The target is the bacterial addiction module toxin RelE.

Target sequence: MSRRIVFRPEAEDDVLEVRQWYESRRAGLGNEFGQAVDALMTRIGANPFLFQRVHLETRRAVLSDFPYAIYFRPTDDEIVVLAVHGRQDPSRWRTRA

Starting minibinder: MTPREARDIADKAIYHIILIMPYQDWLENEPGSEDADMVRRKLRRSQRKAAEYQRIVDAYKAQ

The two are predicted to dock like this:
């Protein structure tokens, strides 16, 4: 049995902003980012407690193909996604990719 | 303020709290970059927002 995935508005905005940035770089790249987020959310849903806590009950999962992490809190019924944030300021990461 | 609204404020505090370490790490690694002043401002803003939201939550819990 898996928990429901619930995105906080801040996290939805995070994903939209990053998707829009990647799409402006290359058509389809925003969709690739979205697919990477979805794939990681599937892994989180399967085993949320395998990901280390970074603050109280908030845990951090790192995307393998993009320099971003998903911050989430598991509850009994839900995975609450609190933020999607880069390990660096998103305006700067593109010079390293 | 309802318990749902208090949870919402607490999650906003957490949103800003988790930004603090990435900004601190960025400044530690690139302290002389031309963007460092902007990142210092973002760091201070997130610290202020986290504290502001946390005070609201603490006041609610003290009722």
């Amino acid at each position: 049995m898996s928990r429901r995935i619930v995105f906080r508005p801040e996290a939805e905005d995070d994903v939209l902003e990053v998707r829009q940035w990647y799409e402006s770089r290359r058509a389809g790249l925003g969709n690739e980012f979205g697919q990477a987020v979805d794939a990681l959310m599937t892994r989180i849903g399967a085993n949320p407690f395998l990901f280390q806590r970074v603050h109280l009950e908030t845990r951090r999962a790192v995307l393998s193909d993009f320099p971003y992490a998903i911050y989430f809190r598991p509850t009994d019924d839900e995975i609450v996604v609190l933020a999607v944030h880069g390990r660096q300021d998103p305006s700067r990461w593109r010079t390293r990719a | 303020m309802t318990p749902r609204e208090a949870r919402d404020i607490a999650d906003k505090a957490i949103y800003h709290i988790i930004l603090i370490m990435p900004y601190q790490d960025w400044l530690e690694n690139e302290p002389g970059s031309e963007d460092a002043d902007m990142v210092r401002r973002k760091l201070r803003r997130s610290q202020r927002k986290a504290a502001e939201y946390q005070r609201i939550v603490d006041a609610y819990k003290a009722q």

All structures and binding effects described here are computed predictions, and none has been measured.

What does R4A do to the starting design, our first incumbent (the best design so far)? R4 sits in the binder's first helix and makes no lasting contact with RelE. Predicted affinity is essentially unchanged, so the incumbent stays. The alanine is also out of contact, which suggests this position contributes little.

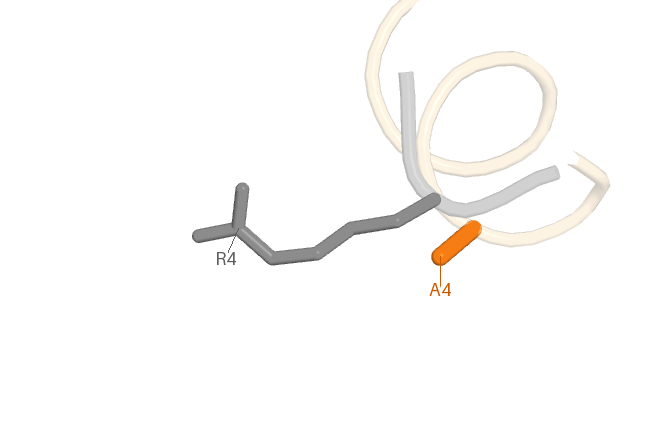
R4A, with no target residue near enough to draw; in the close-ups, the old side chain is gray, the new one orange and target residues blue. Only one of the repeated predictions is pictured each time, with dashes for its possible hydrogen bonds; the description keeps to bonds found in a majority of the models.

What happens with P22Y, which replaces a first-helix proline resting against the target's H85? This mutant is expected to enhance affinity and becomes the incumbent. The tyrosine lies against RelE's H85, R87 and W93, and the binder's D8 gains a backbone hydrogen bond to the target's R8. The broader contact may help, but so may simply removing proline, which lacks the backbone NH that a helix uses for hydrogen bonding.

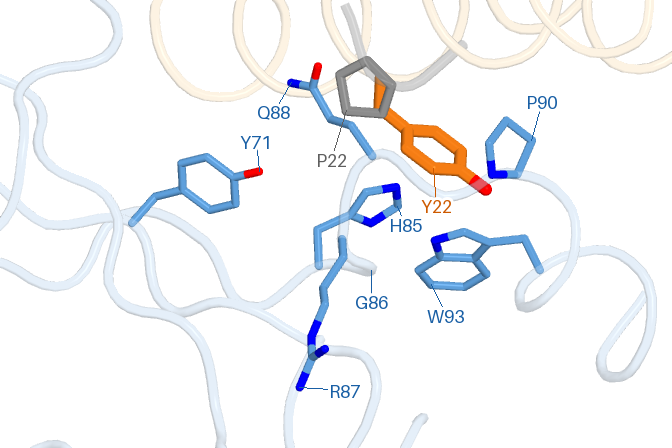
P22Y among target residues including H85, R87 and W93.

How does I14E fare? In the incumbent, this first-helix isoleucine only grazes RelE's T58, R73 and L82. The mutation is expected to enhance affinity and is carried forward. The glutamate lies against the target's H55 and hydrogen bonds to both H55 and T58. Elsewhere, the binder's I18, M21 and M38 gain contact with RelE's L82, H55 and P90, respectively. A carboxylate probably suits this polar spot because it accepts hydrogen bonds that isoleucine cannot.

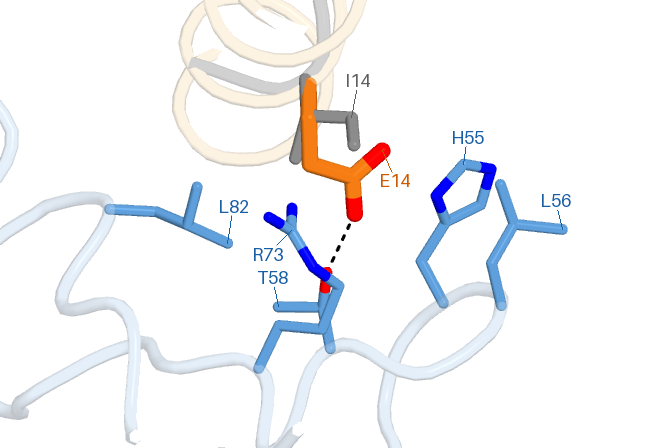
I14E beside the target's H55, T58, R73 and L82.

What about M38L, in the binder's second helix, where methionine leans on RelE's P90 and W93? Affinity is predicted to hold steady, and the incumbent keeps its place. The shorter leucine makes no consistent target contact, and the salt bridge from the binder's D11 to the target's R8 also disappears. The methionine's packing appears dispensable.

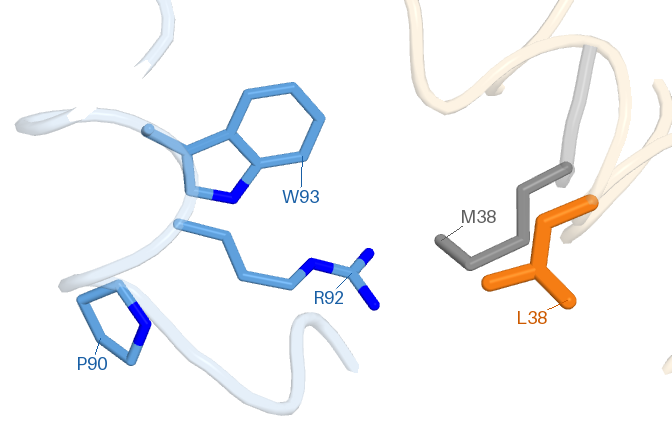
M38L near the target's P90, R92 and W93.

How does the interface respond to D11E? This first-helix aspartate contacts RelE's R8 and L82 and forms salt bridges with R8 and R73. The mutation is expected to reduce affinity and is dropped. Glutamate keeps the same partners, while the binder's R7 gains a salt bridge to the target's E78 and its W26 meets the target's P90. These contacts do not explain the decline, but matching the charge is evidently not enough.

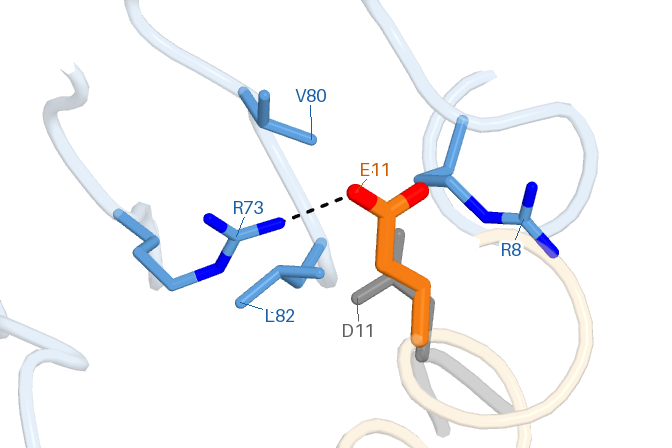
D11E with the target's R8, R73, V80 and L82.

What does Y22E do? The incumbent's tyrosine lies along RelE's H85, G86 and R87, hydrogen bonding to the backbone of the latter two. Little change in affinity is expected, so tyrosine stays. The glutamate forms a salt bridge with the target's R60, hydrogen bonds to Y71 and rests against Y71 and H85, while the binder's E30 loses its salt bridge to the target's R87. One set of contacts may offset the other, or this position may have no particular need for a ring.

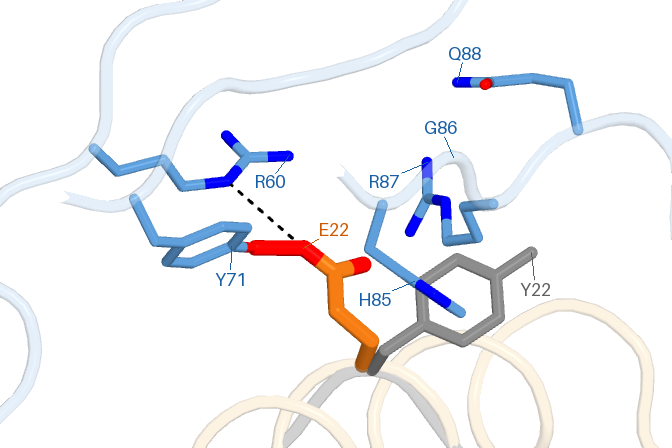
Y22E amid the target's R60, Y71, H85 and R87.

What is the effect of I17E, where a first-helix isoleucine presses against RelE's H55? This mutant is expected to reduce affinity and is set aside. Glutamate still touches that histidine but gains no hydrogen bond. The target's R87 picks up a salt bridge from the binder's D25, while losing its bonds to the binder's Y22 and E30. A nonpolar side chain may cover the histidine better than a charge that must shed water without finding a partner.

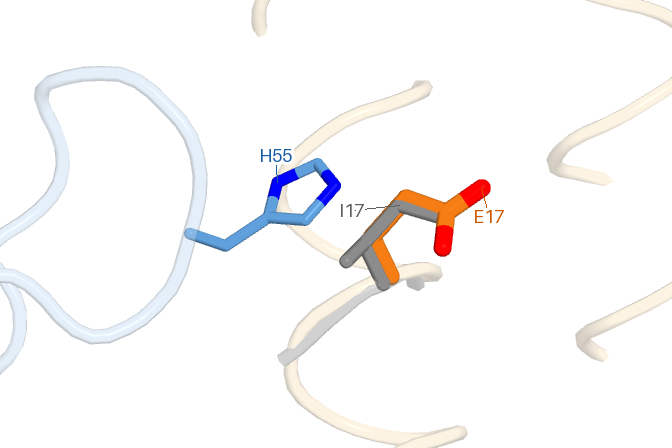
I17E next to the target's H55.

What comes of D35W, which swaps a second-helix aspartate touching RelE's P90 for the largest side chain? The predicted affinity is about the same, leaving the incumbent in place. Tryptophan contacts both P90 and S91 on the target, but the added surface seems to bring little benefit.

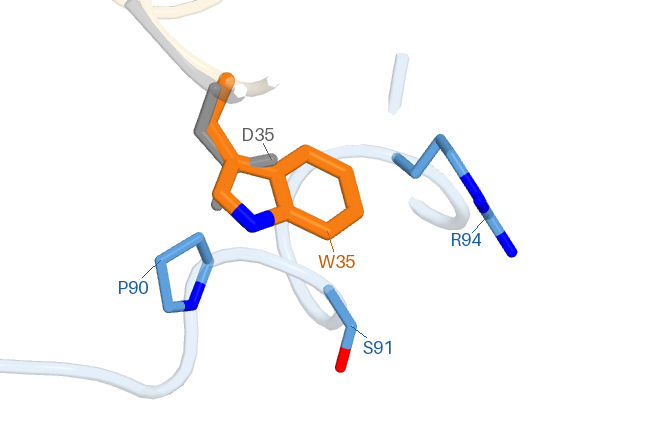
D35W near the target's P90, S91 and R94.

How do R7F, E14K, I18L and D35V behave together? The binder's R7 lies near the like-charged R73 of RelE, and its E14 hydrogen bonds to the target's H55 and T58. Its I18 nestles against the target's T58, Y71, L82 and A83, and its D35 touches P90. The combination is expected to reduce affinity sharply and is discarded. The mutant cannot be placed reliably on the target, so its contacts are unknown. Reversing the charge at position 14 and reshaping the well-packed position 18 are plausible causes, but neither is tested alone.

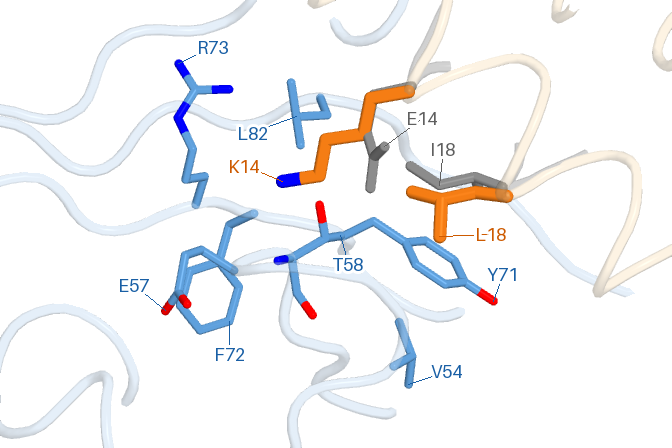
I18L and E14K, overlaid on the incumbent's pose, with target residues including T58, Y71, R73 and L82.

What happens when Y22A removes the binder's ring from RelE's H85, G86 and R87? Predicted affinity hardly moves, and the incumbent is retained. Alanine just brushes the target's H85. The binder's E30 and M38 lose their contacts with the target's R87 and W93, respectively, while its W26 gains one with P90. Since tyrosine, glutamate and alanine perform alike, the earlier gain may owe more to removing proline than to adding a ring.

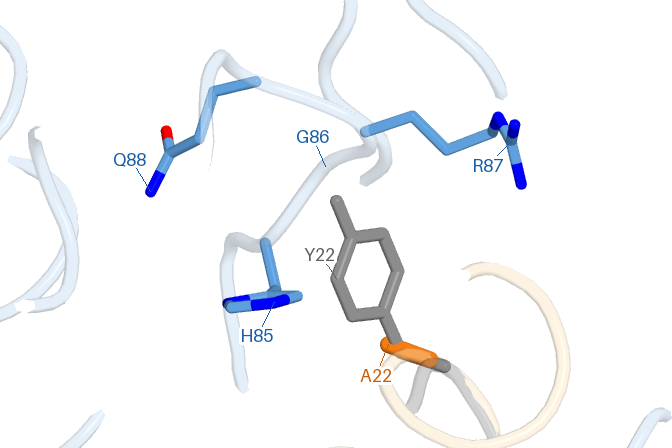
Y22A alongside the target's H85, G86, R87 and Q88.

What do Y22N, N29K, D35H and M38L do as a group? The binder's Y22 lies along RelE's H85 to R87, and N29, late in the first helix, has no regular partner. Its D35 touches the target's P90, and its M38 touches P90 and W93. This mutant is expected to enhance affinity, and all four mutations pass into the new incumbent.

N22 now hydrogen bonds to the target's Y71 and rests on H85. H35 contacts the target's P90, L38 only skims P90 and S91, and K29 sits near the similarly charged R87. The binder's W26 and V39 also settle against RelE's P90, and its Y15 against R96. A closer fit to the target's C-terminal stretch may explain the gain, though no single mutation can be credited, and M38L was neutral on its own.

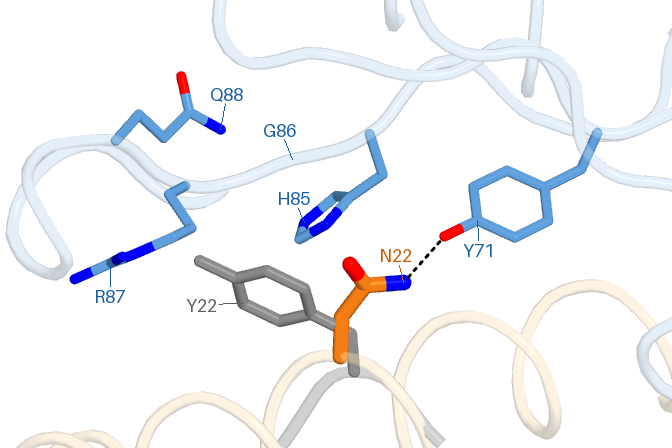
Y22N with target residues including Y71, H85 and R87.

What follows from combining D11E, I17R, N22T and Y53M? The binder's D11 pairs with RelE's R8 and R73, I17 rests on H55, and N22 hydrogen bonds to Y71. Its second-helix Y53 contacts the target's A97 and hydrogen bonds to that residue's backbone. Together the mutations are expected to reduce affinity, so none is kept. E11 retains the salt bridges, but R17 and M53 scarcely reach their old partners, and T22 lies against the target's H85 and W93 without the bond to Y71. D11E was unfavorable alone and may contribute, although the blame cannot be apportioned.

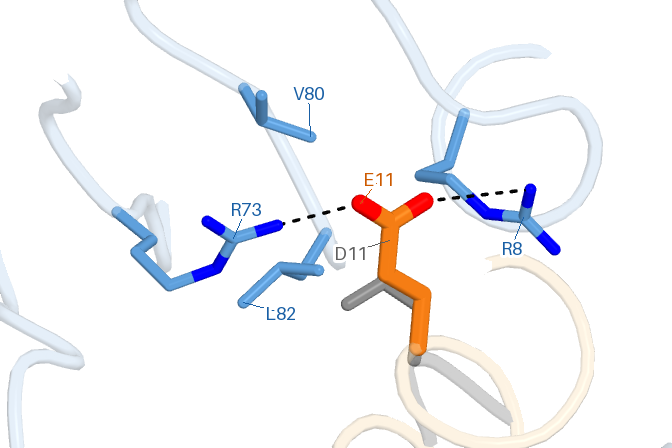
D11E beside the target's R8, R73, V80 and L82.

What does K29V change, given that the binder's lysine lies near RelE's positive R87? No real shift in affinity is expected, and lysine remains. Valine has no steady partner, and the binder's R45 loses a hydrogen bond to the backbone of the target's R96. The lysine is probably neither a serious liability nor essential to the earlier gain.

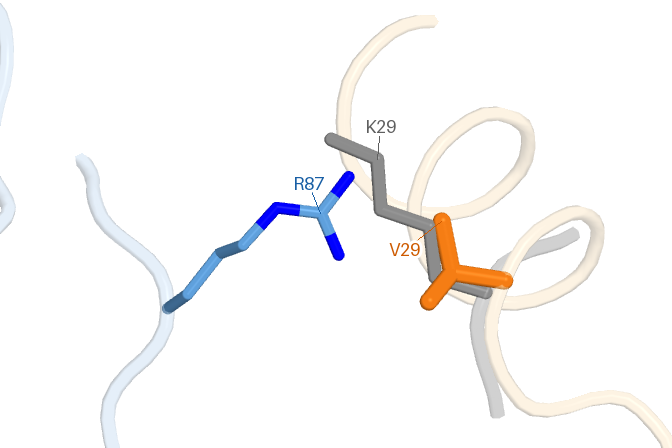
K29V near the target's R87.

How does a mutant with D11N, E14R, L19D and E30R fare? The binder's D11 forms salt bridges with RelE's R8 and R73, and its E14 hydrogen bonds to H55 and T58. Its L19 leans on the target's H85, and its loop residue E30 pairs with R87. This set is expected to reduce affinity greatly and is rejected. No dependable bound arrangement emerges. Removing acids and adding arginines opposite an arginine-rich surface probably hurts, as might a charge at position 19, but the effects cannot be separated.

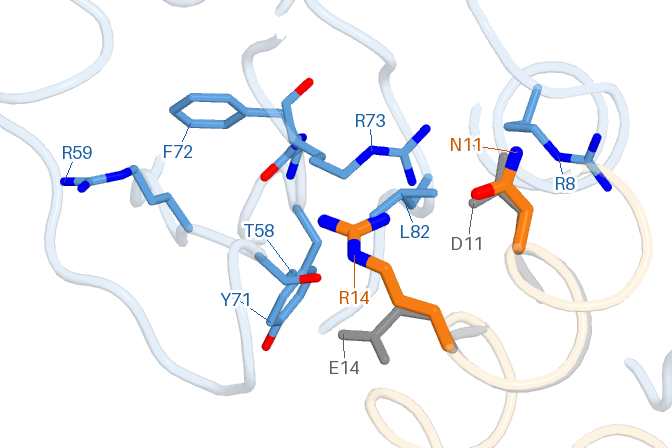
E14R and D11N, overlaid on the incumbent's pose, with target residues including R8, T58 and R73.

What about R7I, which replaces a first-helix arginine lying against the like-charged R73 of RelE? The mutant is predicted to bind about as well as the incumbent, which stays. Isoleucine makes no lasting target contact. The binder's K12 gains a salt bridge with the target's E10 but also approaches the positive R8, so the electrostatic changes may roughly cancel.

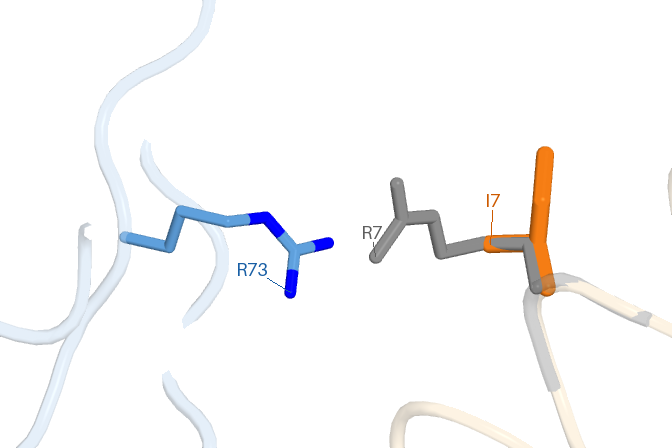
R7I near the target's R73.

What does D11Y do at the binder position that touches RelE's L82 and forms salt bridges with R8 and R73? Affinity is expected to stay level, so aspartate is retained. Tyrosine gives up the salt bridges and lies against the target's R8, V80 and L82. Meanwhile the binder's E14 pairs with the target's R73, its K12 pairs with E10, and its R7 and K29 move clear of like charges. Nonpolar contact and rearranged charge pairs may make up the loss, so an acid does not seem obligatory here.

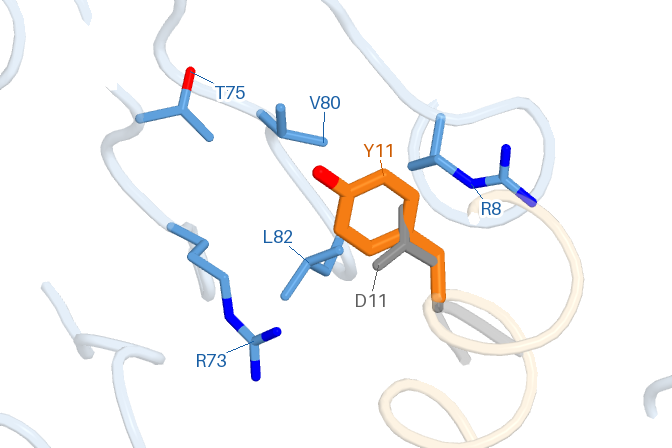
D11Y among the target's R8, R73, V80 and L82.

What happens when L19G removes the first-helix side chain resting on RelE's H85? Predicted affinity is much the same, and the incumbent stands. Glycine hardly reaches the histidine, and the binder's D11, I18 and V39 lose links to the target's R8, T58 and P90, respectively. The contacts do not explain this tolerance, particularly as glycine usually destabilizes helices.

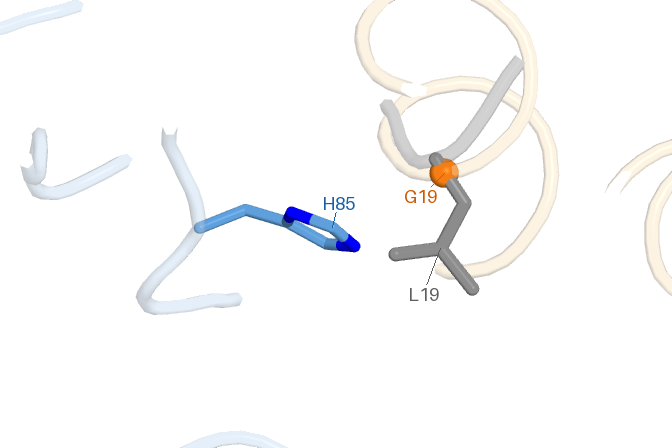
L19G beside the target's H85.

How does R7S compare, with a small polar residue replacing the binder arginine next to RelE's R73? It is expected to leave affinity unchanged and is not adopted. Serine has no stable partner. The binder's D8 gains a backbone hydrogen bond to the target's R8, and its K12 again pairs with the target's E10 while nearing R8. With arginine, isoleucine and serine all similar, position 7 appears permissive.

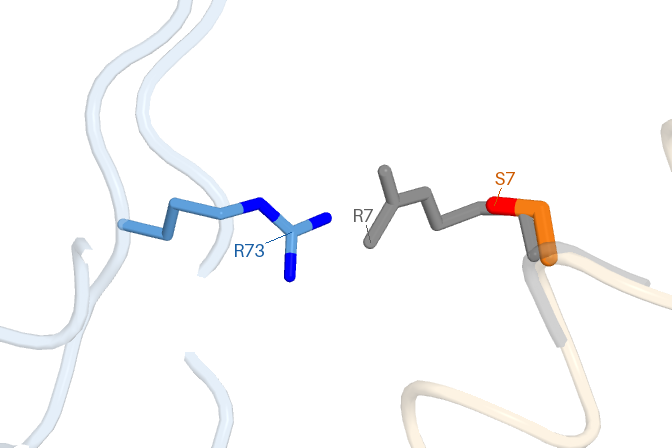
R7S near the target's R73.

What is the effect of Y53F, which deletes the hydroxyl from the binder tyrosine that touches RelE's A97 and hydrogen bonds to its backbone? The predicted effect on affinity is negligible, so tyrosine stays. Phenylalanine no longer holds any steady contact. A bond to the very end of the target chain, which is likely to be mobile, may be worth little.

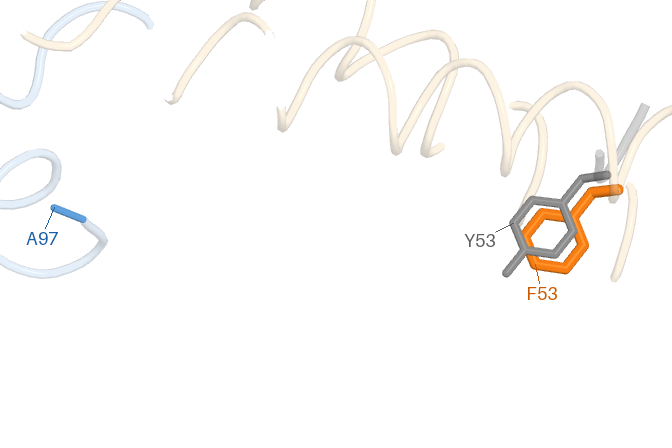
Y53F next to the target's A97.

The best design overall is the incumbent carrying I14E, P22N, N29K, D35H and M38L. It is expected to bind far more strongly than the starting design, and its interface is modelled with confidence.

Final sequence: MTPREARDIADKAEYHIILIMNYQDWLEKEPGSEHADLVRRKLRRSQRKAAEYQRIVDAYKAQ

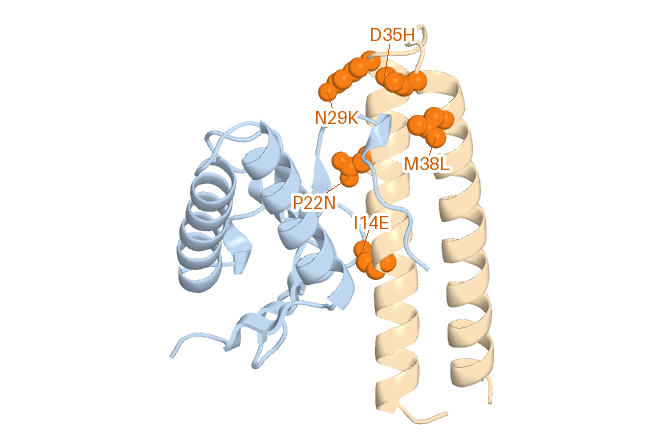
The whole final complex, with the target pale blue, the binder pale orange and side chains that differ from the start shown as orange spheres.

The predictions favor a binder whose first helix lays acidic and nonpolar side chains across RelE's strands and neighboring loops. Position 14 does better with glutamate, hydrogen bonding to the target's H55 and T58, than with isoleucine, while position 17 does better with isoleucine against H55 than with glutamate. Position 11, facing the target's R8, R73 and L82, accepts aspartate or tyrosine. Position 22, beside the target's H85, takes varied side chains and has asparagine in the best design.

Other contacts are present in the model but untested individually. The binder's I18 fits against the target's T58, Y71, L82 and A83, its Y15 hydrogen bonds to the target's D14 and R96, and its D8 and E30 pair with the target's R8 and R87. Its W26 and V39 cover the target's P90 and W93. Binder positions 4, 7, 19, 29, 35, 38 and 53 tolerate the single mutations tried.

The predictions argue against proline at binder position 22 and glutamate at 11 or 17. They also counsel caution with a positive charge at 14, which appears in both of the most damaging mutants, though always alongside other mutations.